The target is a putative manganese-dependent inorganic pyrophosphatase from Bacteroidota, possibly just one domain of it.

Target sequence: MKKREPVSNIMTNKVYSVQENAPLQEVVALFRKHKIRHIPVLDGNKVSGIISRTDINRLTFGALFENQEGADEAVLEILTVPQVMTGKPKMVNSNDSIRDVAEIFANEEFHALPVVDGEELKGIVTTTDIIKYMLEQY

Starting minibinder: SERERNERLNRVTLIKETLSIAAAHKEKDPRKKAEHLATARIYREEMEERIRKGLASEEHREPLALLLWLYRIVEAQ

Co-folded model of the target and the binder:
């Protein structure tokens, strides 16, 4: 493993994101359409939050309701993106080393981190990205 | 079975609370909004009673916590 290789080399560059004023239905649609688990939230060009698939699944009551009588849609109409997101998310810079990012994942319960330059979103790095990179080193 | 009937009643009670909160959210008349919120409280109390009596498992407390949060958002509008 190269200790100084930047996380930008392994991150996902095509990132699906939403603005703070987007309807939660847009977030749900992105999760349904794509194999992604996290969606960064932007305020203009700056990362302001992150929403996970688990956050959304909790709001839809999972299997307990099974979307009976429009209950899931009702919840999504009441709530806003800022109310659901994790604000001020932990982030890493594109130059941060893969090793330092892996250490964050090893010591924290995050599964994905926005990759930024300043506050501007450049990508997202996941525990899966780290694992794939490590498997390639063997 | 009785277990299946209890599961349906638990689910319906949570749905009715949810839909009552949603009705309050859409309501422009403050008196009718208060009536919808009062209905939501009745269903919430029913669900809490069902948990206390063992008719609903403790896992139902998570959706109740979410519904209380929604209730307070709508109440404050």

Every structure and binding outcome here was predicted, and nothing was measured.

## Variant 1

R11V with I21M yielded a binder predicted to grip the target far less firmly than the starting design, our first reference. In the binder's first helix, R11 had rested against target L64 and F65, while I21 grazed target I78. The variant could not be placed reliably, so its contacts offered no explanation.

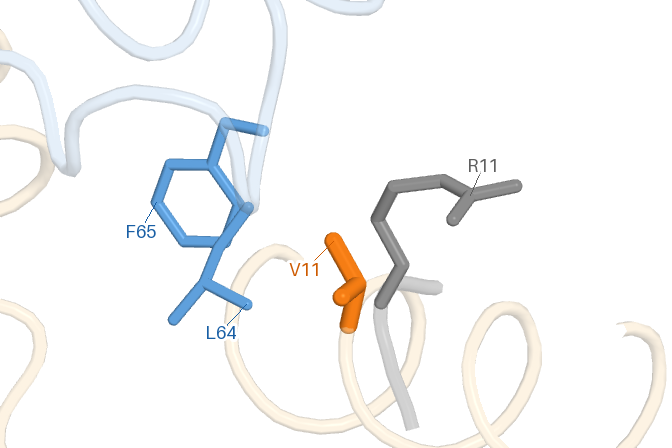
R11V, laid onto the earlier pose near target L64 and F65, with the old side chain gray, the new one orange and target residues blue. Throughout, dashed lines are the polar contacts of just the one model drawn; the text goes by what most predictions agree on, which may be fewer bonds.

## Variant 2

With V12E and I15V, modelled binding rose. Binder position 12 made no lasting contact before or after. At 15, isoleucine had met target F65 and Q68, whereas valine met E69 and A71, and binder R11 lost target F65. The smaller side chain may have let this loop settle differently. Both edits entered the reference.

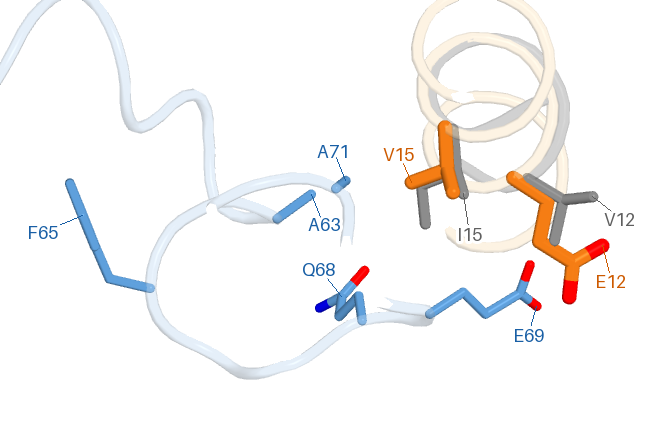
I15V and V12E, with target F65, Q68, E69 and A71.

## Variant 3

T18L, H25I and W69N together severely compromised predicted affinity. Binder T18 had touched target A71, H25 had touched I78, and W69, in the third helix, had covered L79 and Q83. No dependable pose emerged, though losing the broad tryptophan ring was a plausible cost.

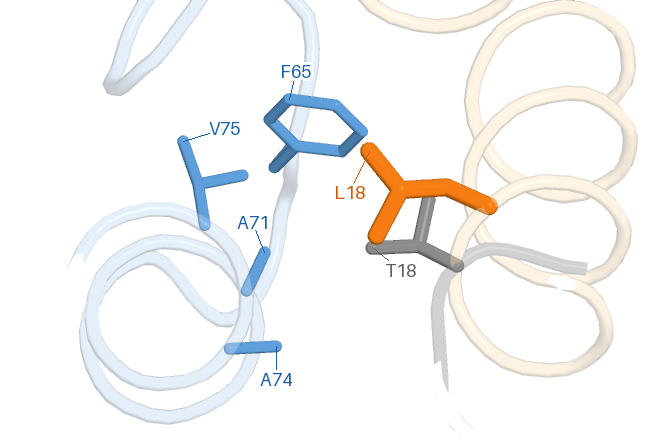
T18L, with target F65, A71, A74 and V75.

## Variant 4

Given H25Y and L66Y, computed binding dropped. Both tyrosines kept the old contacts and added more: Y25 hydrogen-bonded to the backbone of target E77, and Y66 to that of target L59, while also reaching L79. Binder L70 lost target V75, but the contacts did not clearly explain the decline.

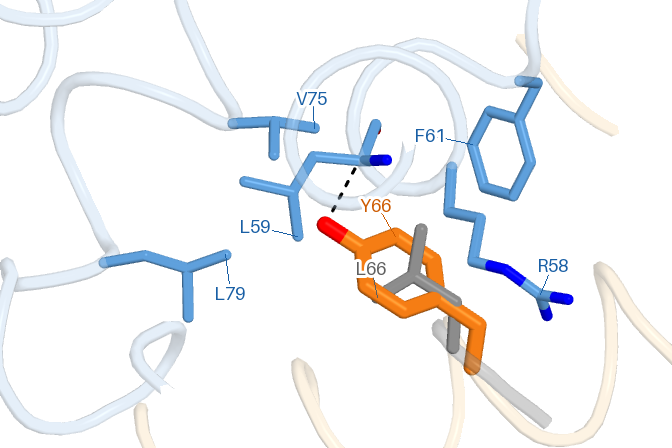
L66Y, with target L59, F61, V75 and L79.

## Variant 5

For T18K with L19W, the affinity prediction went down. Binder K18 kept threonine's contact with target A71, and added F61, a hydrogen bond to Q68 and a salt bridge to D72. W19 traded target E69 for G70, A71 and a bond to the N67 backbone. Perhaps these bonds did not repay the cost of shedding water.

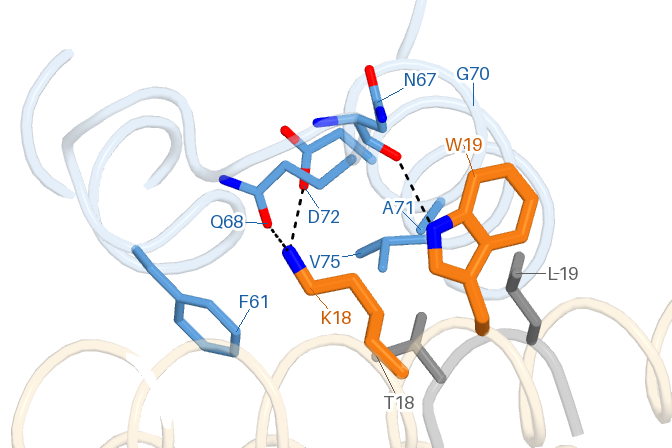
T18K and L19W, with target N67, Q68, A71 and D72.

## Variant 6

The P63R and L66A variant was predicted to bind about as strongly as the reference, which stayed unchanged. Binder R63 retained proline's contact with target F61 and hydrogen-bonded to the backbone of N57 and T60. A66 lost target F61 and only brushed L59. Gains and losses may have cancelled.

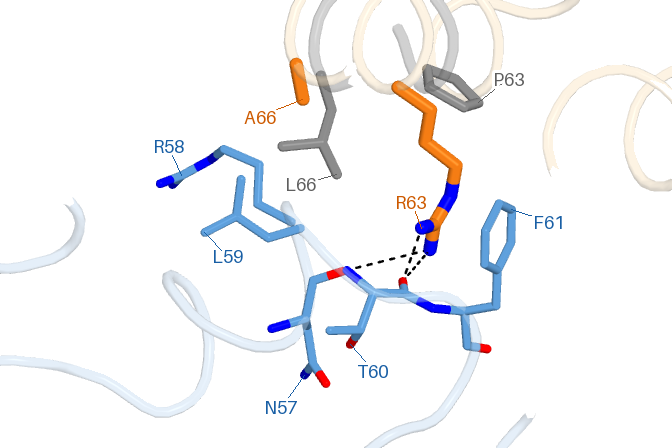
P63R and L66A, with target N57, L59, T60 and F61.

## Variant 7

R11Y, A22G and P63W yielded a firmer predicted grip. Binder position 11 shifted its faint contact from target Q68 to F61, and position 22 still skimmed target A74 and I78. W63 reached target L64 as well as F61, suggesting that a broad ring suited this hydrophobic loop. No edit was isolated, and all three joined the reference.

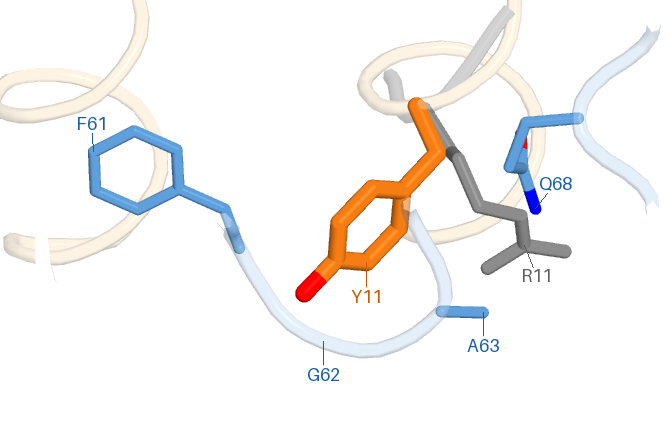
R11Y, with target F61 and Q68.

## Variant 8

With V15L and K26S, modelled binding fell steeply. Like valine, binder L15 only grazed target Q68 and A71, now also skimming E66 and N67. Serine at 26, short and uncharged, gave up lysine's salt bridge to target E77, a likely contributor.

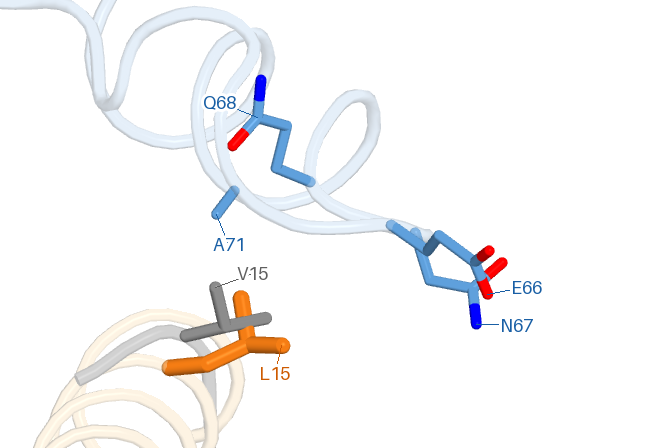
V15L, with target E66, N67, Q68 and A71.

## Variant 9

G22I and E62Y badly compromised predicted affinity. Binder G22 had lain near target A74 and I78, where isoleucine might have lacked room, and E62 had no regular partner. The pose was too uncertain to test that idea.

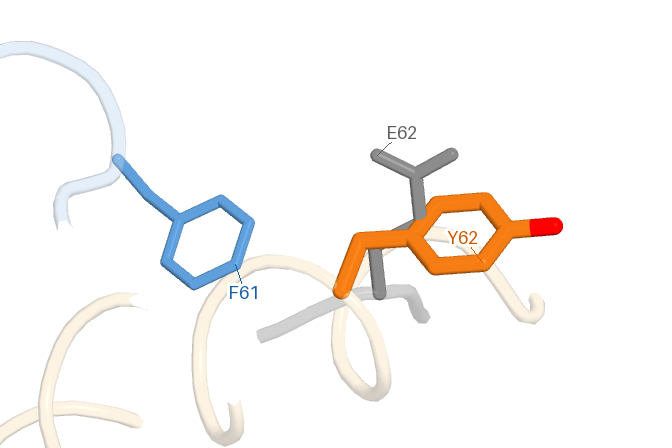
E62Y, laid onto the earlier pose near target F61.

## Variant 10

Given V15N, E62F and W69N, computed binding dropped sharply. Binder N15 leaned on target Q68, which valine had only brushed, and F62 gained target R58. But N69 lost target Q83 and scarcely reached L79, and binder L66 lost target L59. The new contacts apparently could not replace that packing.

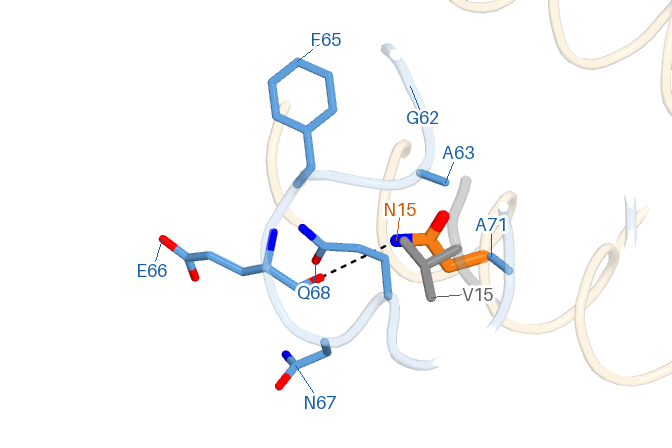
V15N, with target F65, Q68 and A71.

## Variant 11

For I21E with E62Y, predicted affinity was much lower, with no trustworthy pose. Binder I21 had lightly touched target I78, an unpromising neighbor for a charge. Every aromatic replacement of binder E62 had now accompanied a large loss, although that glutamate made no stable contact.

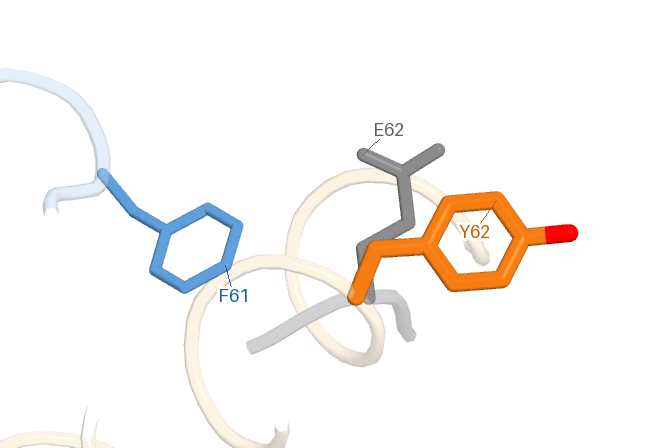
E62Y, superimposed on the earlier pose beside target F61.

## Variant 12

The V15A, L66Q and L70A variant was expected to bind far less strongly. Binder V15 had skimmed target Q68 and A71, L66 had met L59, and L70 had covered V75, I78 and L79. Its placement was uncertain, but removing both leucines presumably left that hydrophobic patch poorly covered.

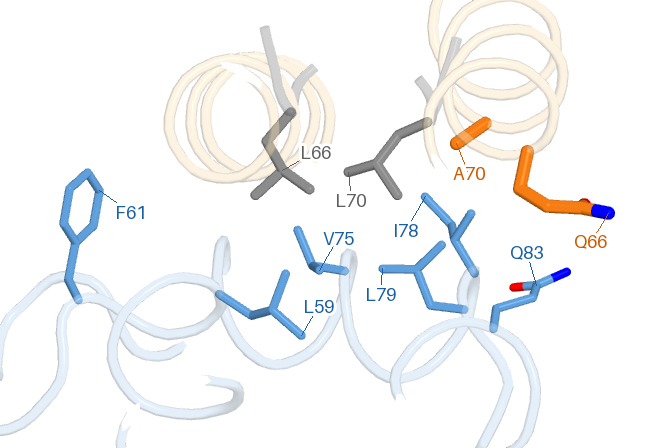
L70A and L66Q, with target L59, V75, I78 and L79.

## Variant 13

G22A, E59K and W63L yielded about the same predicted grip, and were not kept. Binder A22 grazed target A74 and I78 just as glycine had. L63 held target F61 but lost L64, while position 59, previously unengaged, bonded to the target T60 backbone. Binder Y11, L14 and V15 closed on target F61, possibly compensating for the missing ring.

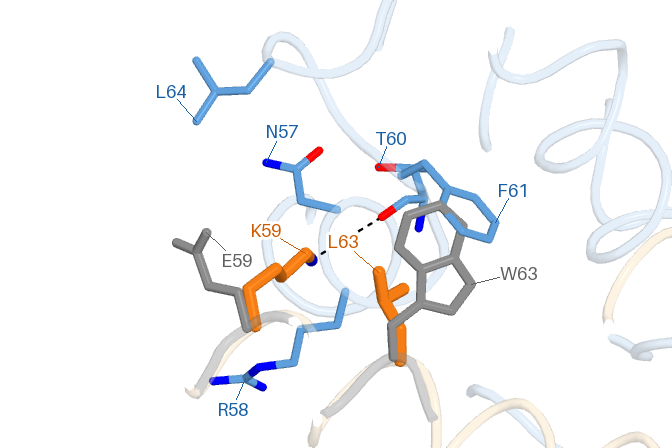
W63L and E59K, with target T60, F61 and L64.

## Variant 14

With Y11I, W69T and L70Y, modelled binding plunged, and no reliable arrangement was found. The edits removed binder rings near target F61 and over L79 and Q83. They also put a bulkier, more polar residue where leucine had fitted against target V75, I78 and L79. Any of these could have mattered.

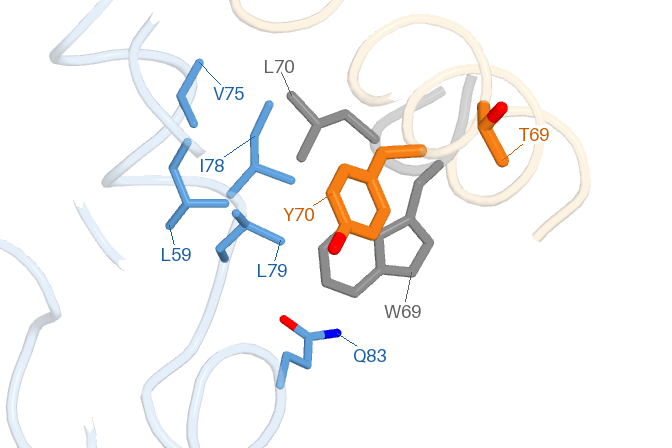
L70Y and W69T, laid onto the earlier pose near target V75, I78, L79 and Q83.

## Variant 15

I73V and V74I greatly reduced predicted affinity. Both binder positions had contacted target I78. I74 still did, but V73 let go and merely brushed target Q83. So large a loss from moving one methyl group suggested a demanding fit, though the contacts explained it only partly.

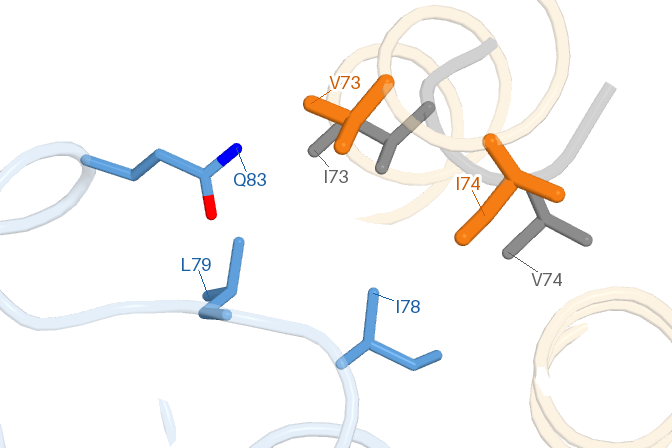
I73V and V74I, with target I78, L79 and Q83.

## Variant 16

Given L9I and L66F, computed binding rose, and both edits were carried forward. Binder position 9 stayed clear of the target. Where L66 had met only target L59, F66 also reached V75 and L79, although binder L70 lost target V75 and I73 lost I78. The ring probably filled this hydrophobic patch better. Tyrosine here had accompanied a decline, perhaps because of its hydroxyl or its partner edit, H25Y.

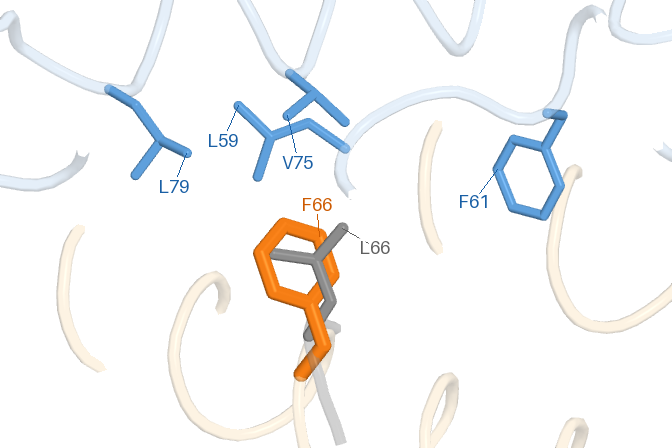
L66F, with target L59, F61, V75 and L79.

## Variant 17

For Y11Q, H25V and L70T, the affinity prediction fell a long way, leaving no credible pose. By now binder Y11 lay against target F61, L64 and F65. H25 bonded to the target E77 backbone and touched I78, while L70 covered target I78 and L79. Smaller replacements probably weakened both ends of the interface.

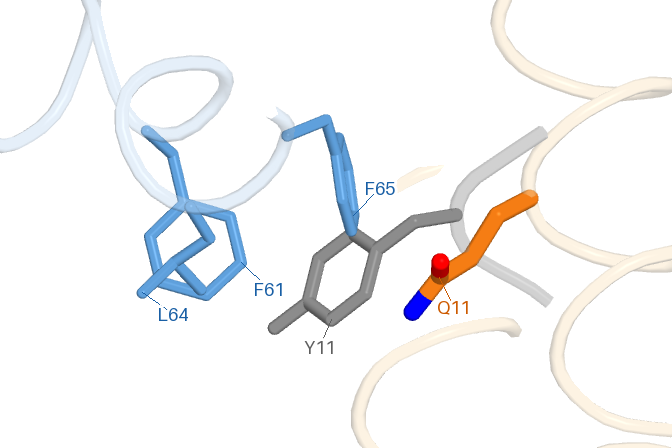
Y11Q, with target F61, L64 and F65.

## What the target wants

The best design was variant 16, carrying L9I, R11Y, V12E, I15V, A22G, P63W and L66F. It was predicted to bind far better than the start, with a confidently modelled interface.

Final minibinder: SERERNERINYETLVKETLSIGAAHKEKDPRKKAEHLATARIYREEMEERIRKGLASEEHREWLAFLLWLYRIVEAQ

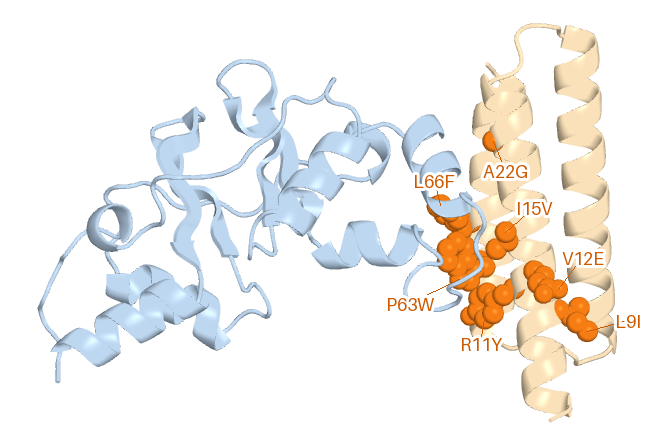
The final complex, with the target pale blue, the binder pale orange and side chains that differ from the start as orange spheres.

The predictions favored hydrophobic coverage of two neighboring target regions. Around the loop bearing F61, L64 and F65, the best binder used aromatic Y11 and W63, supported by L14, compact V15 and T18. Position 63 seemed flexible, since arginine and leucine each appeared in variants that held level.

Over target L59, V75, I78 and L79, the predictions favored phenylalanine at binder position 66, tryptophan at 69 and leucine at 70, with I73 and V74 left alone. Beside target E77, they favored H25 for its backbone hydrogen bond and positively charged K26 for its salt bridge.

The changes to avoid, on these predictions, were shrinking W69, replacing L70, H25 or I21, exchanging Y11 for a smaller residue, crowding position 22 and putting an aromatic at 62. Edits always came in groups, so each preference remained an inference. Extra hydrogen bonds never accompanied a clear predicted gain when introduced at the edited positions, whereas nonpolar side chains of suitable size repeatedly did.